Biochemist: A helical methionine sits at this site, its flexible, greasy side chain surrounded by the loops of a nanobody. It belongs to our target, an HPr family phosphocarrier protein from Eubacteriales.

The target sequence: MTKVRISFWDMDSIIKFMEITGTYSYNMELSCGNYVVDAKSVLAVFAMRTARNLELRIHSSECDDLLRDLEVYRDQWKLEHETMAIC

The starting nanobody: QVQLVESGGGLVQPGGSLRLSCAASGITFDLYIMGWYRQAPGKQRELVARSLEDGGISYADSVKGRFTISRDNDKSTVYLQMNSLKPEDTAVYYCNIIEFDEDSYEAYESWGQGTQVTVSS

The predicted pose of the binder on its target:
Amino acid sequence: MTKVRISFWDMDSIIKFMEITGTYSYNMELSCGNYVVDAKSVLAVFAMRTARNLELRIHSSECDDLLRDLEVYRDQWKLEHETMAIC
Amino acid sequence: QVQLVESGGGLVQPGGSLRLSCAASGITFDLYIMGWYRQAPGKQRELVARSLEDGGISYADSVKGRFTISRDNDKSTVYLQMNSLKPEDTAVYYCNIIEFDEDSYEAYESWGQGTQVTVSS
């Protein structure tokens, strides 16, 4: 399982993220604290839009194609690394 | 208030094809997602296919390669071409729209009444 911290910054970033997660067949979950949702569920992902410390859980150890598409979301994660948001 | 009108359901033999259409009216927001869900007797409603606003497309694994979703944004219409139909595809098929209010950051979901697809020999 691969884990990636991600952040959203506007409506377009949320929708583009869901386009990316919907393109791949990996099972993926988005978590914030104790809340875990399907990363392909539009309403569930949108409900987590204000969280600042989201973790994408990818049920594969080899997902470099997905990780390349998610690069912009991972860079946002690095800037917020020392600031934890509680969902 | 969004209204969704599904059409194209019916009775078909295994291996047959159907094309579903869903026309939306009363859309208020520029940004929306449309898709198809289905519910077989005694089962939970499940996603079949979804067309995102930027052209991204998602399919359930059970229909990949057999079903094709397409979207006509000028007509606010989504289509589902169903080929190589199996008895397991028998269900009520529902059209769904999720609108996004970019000003308030709220989402609004609406459903159609459903159209029956029956695959039986």
């Amino acid at each position: 399982m691969t884990k990636v911290r991600i952040s959203f910054w506007d409506m377009d970033s949320i929708i583009k993220f869901m386009e990316i997660t919907g393109t791949y067949s990996y099972n993926m979950e988005l978590s914030c604290g104790n809340y875990v949702v399907d990363a392909k569920s539009v309403l569930a992902v949108f409900a987590m839009r204000t969280a600042r410390n989201l973790e994408l859980r990818i049920h594969s150890s080899e997902c470099d194609d997905l990780l390349r598409d998610l690069e912009v979301y991972r860079d946002q994660w690095k800037l917020e690394h020392e600031t934890m948001a509680i969902c | 208030q969004v209204q969704l009108v599904e059409s194209g359901g019916g009775l078909v033999q295994p291996g047959g094809s159907l094309r579903l259409s869903c026309a939306a009216s009363g859309i208020t927001f520029d940004l929306y997602i449309m898709g198809w869900y289905r519910q077989a007797p005694g089962k939970q409603r499940e996603l079949v296919a979804r067309s995102l606003e930027d052209g991204g497309i998602s399919y359930a694994d059970s229909v990949k390669g057999r079903f094709t979703i397409s979207r006509d944004n000028d007509k606010s219409t989504v289509y589902l071409q169903m080929n190589s139909l199996k008895p397991e595809d028998t269900a009520v098929y529902y059209c769904n729209i999720i609108e996004f209010d970019e000003d308030s950051y709220e989402a609004y979901e609406s459903w159609g009444q459903g159209t029956q697809v029956t695959v039986s020999s």

How do they meet?

Structural biologist: All the structures and binding outcomes here come from computation, not measurement. Numbering runs sequentially along each chain, without an antibody scheme. Target M11, I15, M18, V42, L43 and F46 form a hydrophobic surface. The binder covers it with L31 and I33 from CDR1, R50 and L52 from CDR2, and much of CDR3.

Biochemist: Is binding up, down or flat after L31F+D54E+I57T in the binder?

Structural biologist: Down, by prediction. Originally, binder L31 rests on target M11 and I15, binder D54 lies near the like charges of target D12 and E19, and binder I57 has no steady partner. The variant has no reliable placement, so contacts cannot tell us which substitution hurts.

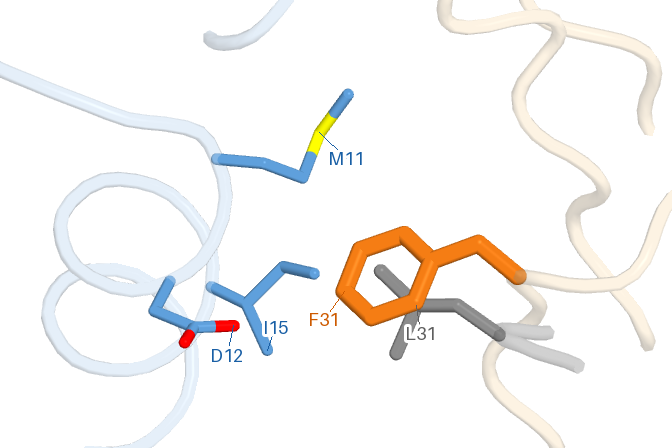
L31F beside target M11, D12 and I15, with the old side chain gray, the new one orange and target residues blue. Dashes in these pictures mark polar contacts in a single prediction; some don't hold up in repeat predictions, and the text doesn't count them.

Biochemist: Weaker or stronger with L31F+F100Y?

Structural biologist: Weaker in the model. Binder F100, in CDR3, nestles among target M11, I15, V42 and F46. Tyrosine might bury an unpartnered hydroxyl there, or F31 might crowd its neighbours, but the new pose is too uncertain to say.

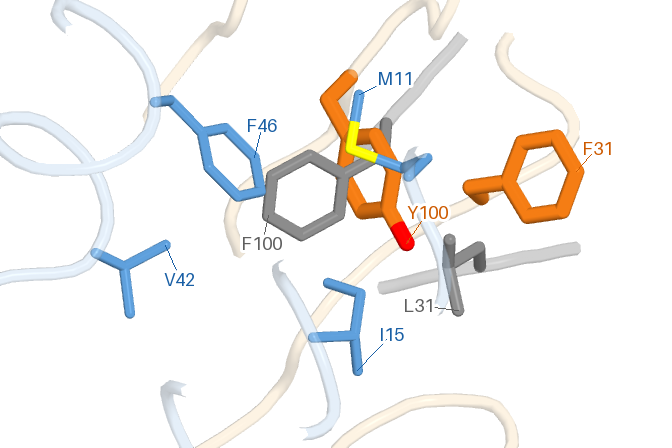
F100Y and L31F with target M11, I15, V42 and F46.

Biochemist: How does binding shift, if at all, with D54P+A107V?

Structural biologist: It is predicted to shift downward, without a dependable pose. Proline removes the charge near target D12 and E19 but constrains CDR2, while valine adds bulk where binder A107 meets target F46. Either could be responsible.

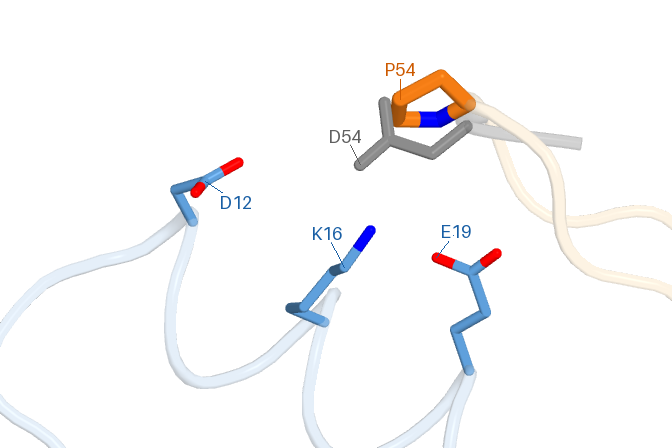
D54P, overlaid on the earlier pose, near target D12, K16 and E19.

Biochemist: Is Y105P tolerated without loss of affinity?

Structural biologist: No, predicted affinity is lost. Binder Y105, in CDR3, lies against target M11 and R49, hydrogen-bonds to the M11 backbone and uses its own backbone to bond with R49. Proline lacks both the aromatic ring and the backbone NH, which may be why no convincing complex emerges.

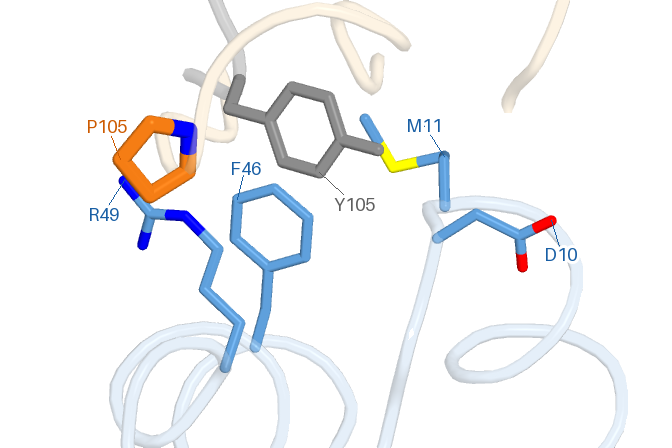
Y105P, overlaid on the earlier pose, with target D10, M11, F46 and R49.

Biochemist: Up, down or flat after L52I+G56Y?

Structural biologist: About flat, as computed, so the starting design remains the incumbent, our best so far. Binder L52 touches target M18 and E19, whereas isoleucine keeps only E19. Tyrosine leans on E19, which binder G56 hardly reaches. A loss and a gain within CDR2 may cancel.

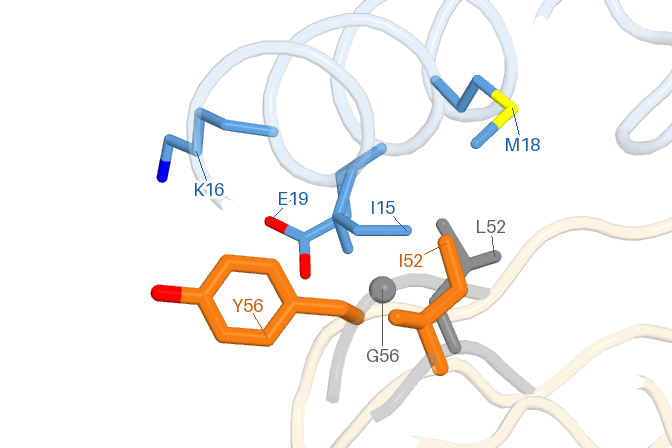
L52I and G56Y with target I15, K16, M18 and E19.

Biochemist: Is the binder weaker or stronger with R50Y?

Structural biologist: Weaker, by prediction. Binder R50 hydrogen-bonds to the backbone of target K40 and lies against V42. Arginine's long, flexible arm suits reaching a backbone carbonyl. A rigid phenol probably cannot copy that, though the variant's placement is unresolved.

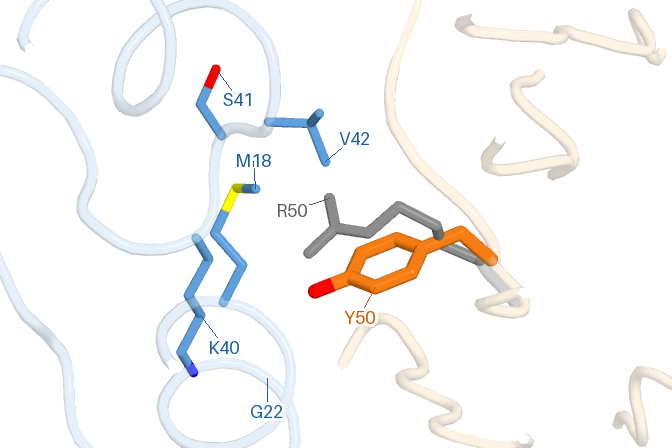
R50Y, overlaid on the earlier pose, with target M18, K40 and V42.

Biochemist: Can you tell me how binding shifts with L31W+R50W?

Structural biologist: Modelled binding shifts downward. Bulky indoles replace both the leucine on target M11 and I15 and the arginine bonded to target K40. With no trustworthy pose, crowding and a lost hydrogen bond are only plausible causes.

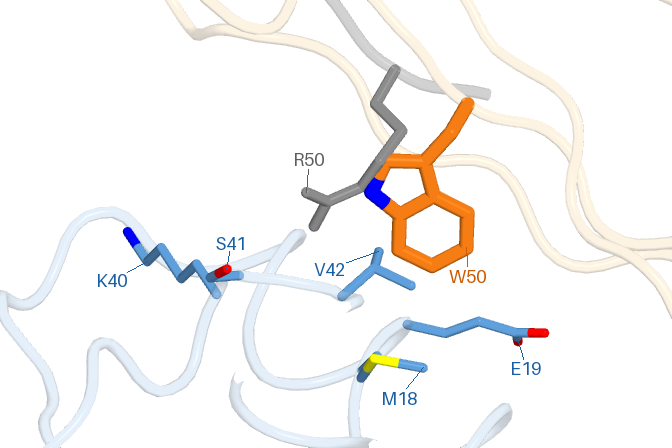
R50W with target M18, E19, K40 and V42.

Biochemist: Is I57T+S58T+Y105W tolerated?

Structural biologist: Yes, and predicted affinity even improves, making this the incumbent. W105 gives up tyrosine's bond to the target M11 backbone, but keeps the M11 and R49 packing and its backbone bond to R49, and spreads onto target D10 and I14. Next door, binder E106 gains a salt bridge with target R49.

In CDR2, T58 settles against target E19 and G22, where serine only grazes G22, and T57 just reaches E19. Broader packing may explain the gain, but no single substitution can take the credit.

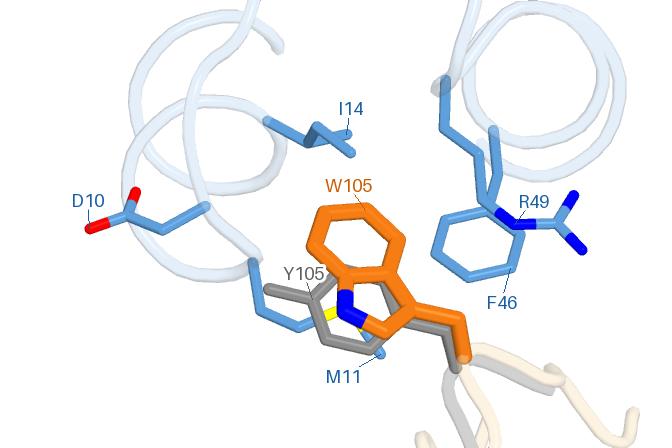
Y105W with target D10, M11, I14, F46 and R49.

Biochemist: From that incumbent, up, down or flat after W105P?

Structural biologist: Down in the prediction, with no settled pose. Proline removes the ring covering target D10, M11, I14 and R49, and probably disturbs the backbone bond to R49. It fares poorly whichever aromatic it replaces.

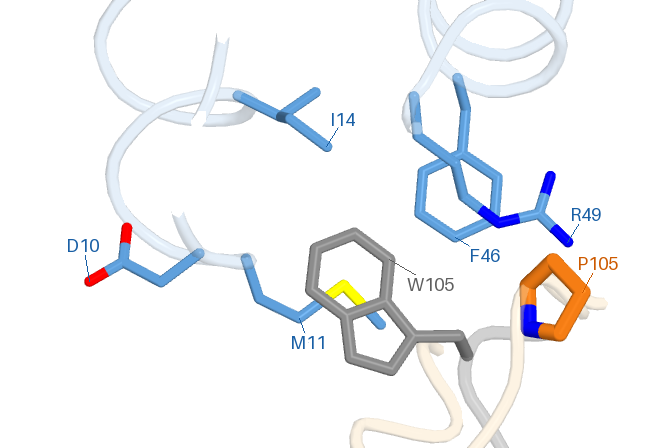
W105P, overlaid on the earlier pose, with target D10, M11, I14 and R49.

Biochemist: Weaker or stronger with Y59N+D101V+W105Y?

Structural biologist: Far weaker, as modelled. Binder Y59 only brushes target G22, and binder D101 only brushes target M11. Restoring tyrosine may surrender tryptophan's wider reach, yet the starting design docks with tyrosine and this variant has no clear placement. The contacts don't explain so large a drop.

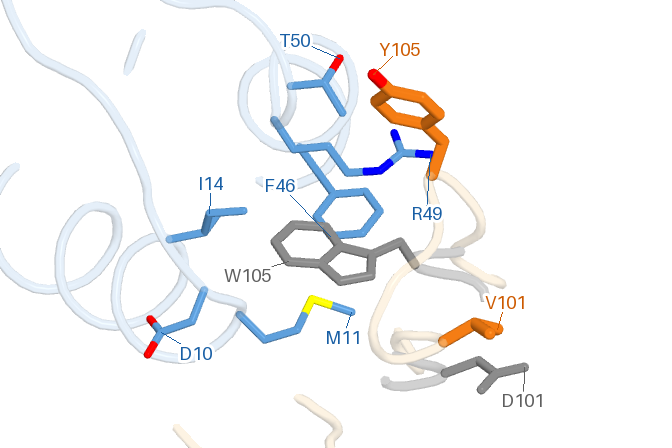
W105Y and D101V, overlaid on the earlier pose, with target D10, M11, I14 and R49.

Biochemist: Which way, if any, does binding shift with T58N+D101S?

Structural biologist: It shifts upward in the prediction, and both substitutions join the incumbent. N58 stays against target G22 and hydrogen-bonds to the backbone of E19, a residue that threonine merely packs against. Binder R50 gains a bond to the target M18 backbone, and binder L52 regains its contact with M18.

S101, like the aspartate before it, scarcely touches target M11. The new amide may seat CDR2 better, though shedding a negative charge could also help.

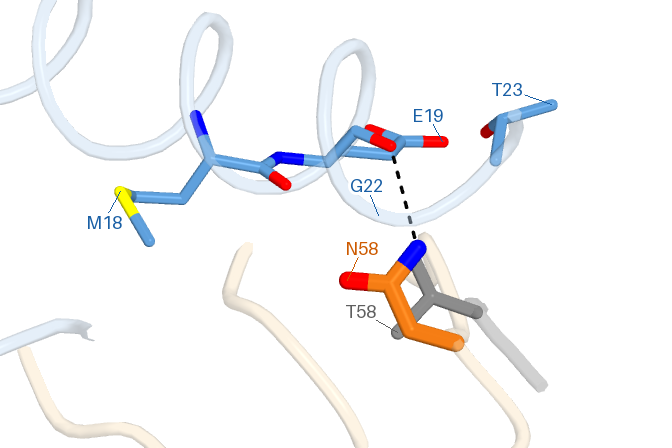
T58N with target M18, E19, G22 and T23.

Biochemist: Does affinity hold up with R50Y+S101G?

Structural biologist: No, computed affinity falls steeply, and the pose becomes uncertain. Binder R50 now bonds to the backbones of target M18 and K40, a bridge tyrosine is unlikely to make. That fits the earlier R50Y result, although glycine, replacing a serine that skims target M11, might also loosen CDR3.

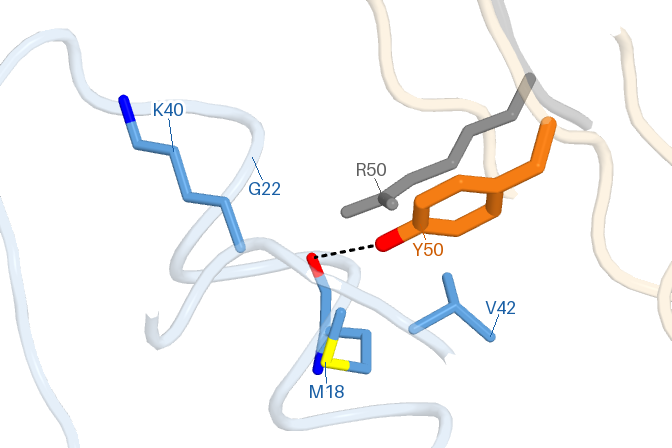
R50Y with target M18, G22, K40 and V42.

Biochemist: Binding after N58R: up, down or flat?

Structural biologist: Sharply down, by prediction. R58 abandons target E19 and G22 to lie against K40 and bond to its backbone. Binder R50 picks up packing on target V42 but loses its M18 bond, and binder L52 loses M18 too. The longer side chain seems to make new contacts at the cost of unseating its neighbours.

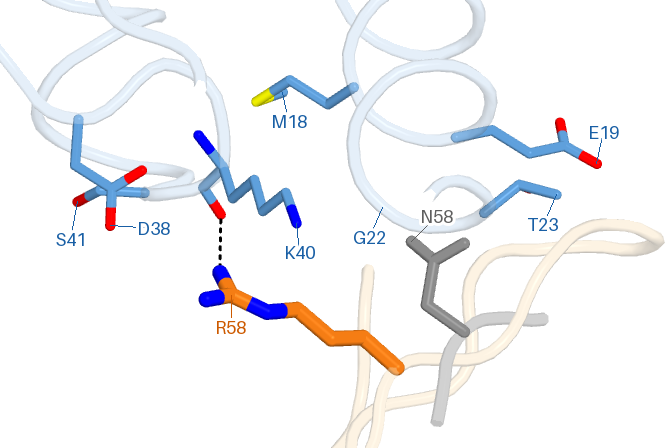
N58R with target M18, E19, G22 and K40.

Biochemist: Weaker or stronger with I33T?

Structural biologist: Predicted to be far weaker. In the incumbent, binder I33 sits against target I15 and V42. Threonine is also branched, but smaller and polar, so it probably leaves a gap and puts a hydroxyl among hydrocarbons. There is no reliable pose to confirm that.

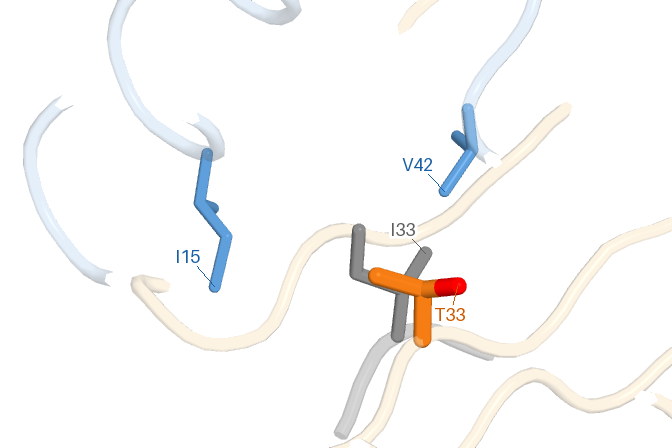
I33T with target I15 and V42.

Biochemist: Could you say how binding shifts with E106H?

Structural biologist: Downward, in the model. In this incumbent, binder E106 only grazes target F46 and R49, without a steady salt bridge. Histidine keeps just the faint F46 contact. I infer that a negative charge near R49 helps even when loosely paired.

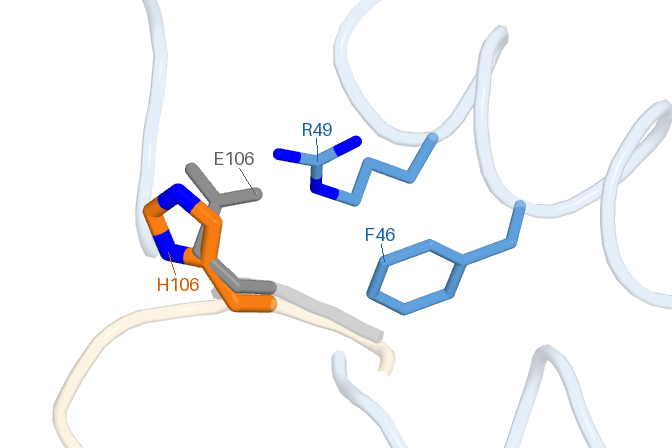
E106H with target F46 and R49.

Biochemist: Is G56I+E109I tolerated without loss of affinity?

Structural biologist: No, expected affinity drops. I56 presses on target E19, which glycine hardly touches, and I109 in CDR3 meets target L43 as glutamate does. However, binder L52 comes off target M18. Added bulk in CDR2 could be the cause, but the earlier variant carrying the larger G56Y comes out about level, and the substitutions aren't separated.

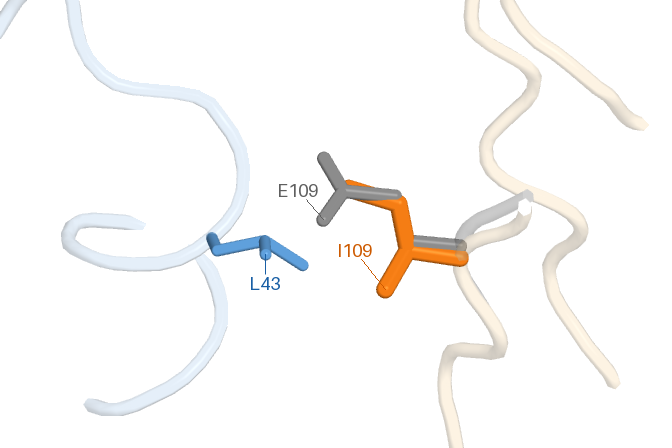
E109I with target L43.

Biochemist: Up, down or flat after F100H+W105D+E109D?

Structural biologist: Far down, as computed, and without a credible pose. Histidine brings polarity where binder F100 fits among target M11, I15, V42 and F46. Aspartate replaces the W105 ring with a small acid that could repel target D10, and D109 has less reach than the glutamate lying on target L43. All three could erode CDR3 packing, and their shares of the loss are unknown.

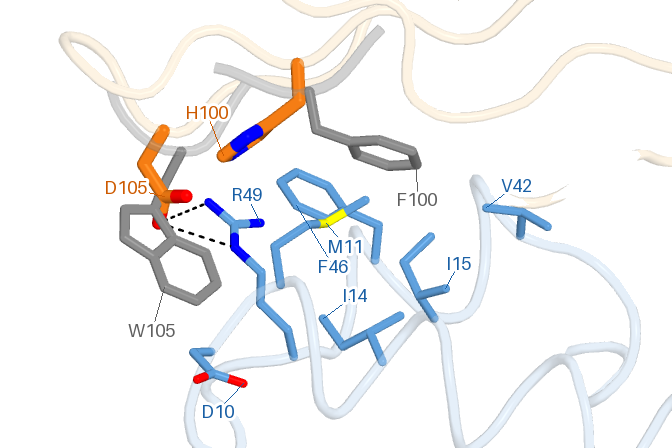
W105D and F100H with target D10, M11, I14, I15, V42, F46 and R49.

Biochemist: Weaker or stronger with E53S?

Structural biologist: Stronger, by prediction, and this becomes the incumbent. Glutamate and serine alike only skim target I15 from CDR2, and the one new proximity, binder D54 to target E19, pairs like charges. The contacts therefore don't explain the gain. Removing an acid near target D12 might ease longer-range repulsion.

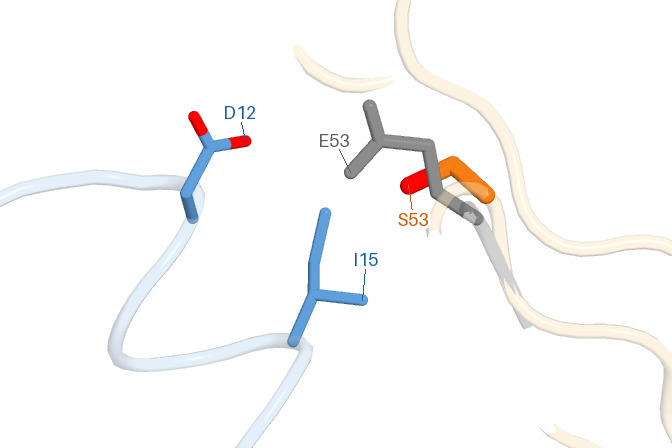
E53S with target D12 and I15.

Biochemist: How does binding shift, if at all, with E109W?

Structural biologist: Predicted binding shifts steeply downward. Tryptophan rests on target L43 just as glutamate does, but packing suffers elsewhere: binder I33 loses target V42, binder L52 loses target M18, and binder I98 loses target L43. The large ring seems to prop the nanobody away from the hydrophobic surface.

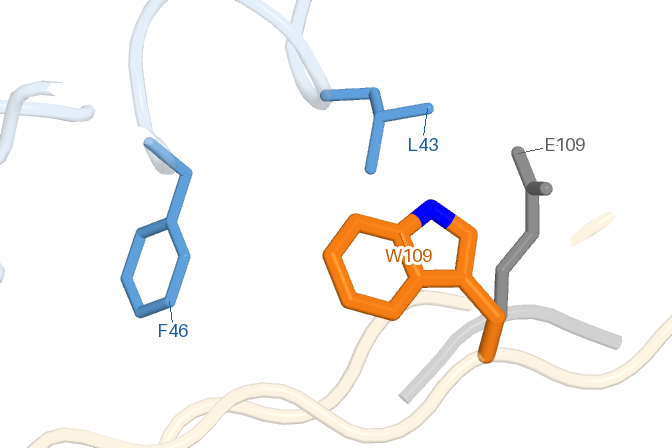
E109W with target L43 and F46.

Biochemist: Which design comes out best overall?

Structural biologist: The one carrying E53S+I57T+S58N+D101S+Y105W relative to the start. It is predicted to bind far better than the starting nanobody, with moderate confidence in the modelled interface.

Its sequence: QVQLVESGGGLVQPGGSLRLSCAASGITFDLYIMGWYRQAPGKQRELVARSLSDGGTNYADSVKGRFTISRDNDKSTVYLQMNSLKPEDTAVYYCNIIEFSEDSWEAYESWGQGTQVTVSS

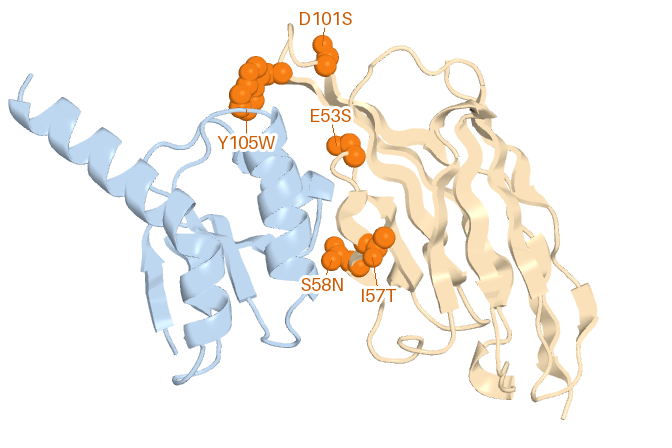
The whole final complex, with the target pale blue, the binder pale orange and the side chains that differ from the start as orange spheres.

Biochemist: So what does this target want from a binder?

Structural biologist: The predictions favor closely fitted hydrophobic side chains at the centre. Binder F100 sits among target M11, I15, V42 and F46, supported by the aliphatic L31, I33, L52 and I98 of the binder. A broad aromatic at binder position 105, tryptophan in the best design, covers target D10, M11, I14 and R49.

Around that core, they favor polar groups of the right length. Binder R50 bonds to the backbones of target M18 and K40, and binder N58 to the backbone of target E19. Binder E106 forms a salt bridge with target R49, and framework D61 hydrogen-bonds to target S25. Small, neutral serines appear to suit binder positions 53 and 101, though only E53S is seen in isolation.

On the binder, the predictions argue against proline at 105, aromatics at 50, polar threonine at 33, arginine at 58, histidine at 106 and tryptophan at 109. Aromatics at 31 and more polar rings at 100 also fare poorly, though always alongside other substitutions. Above all, they favor keeping the packing on target M18, V42 and L43 intact over adding bulk nearby.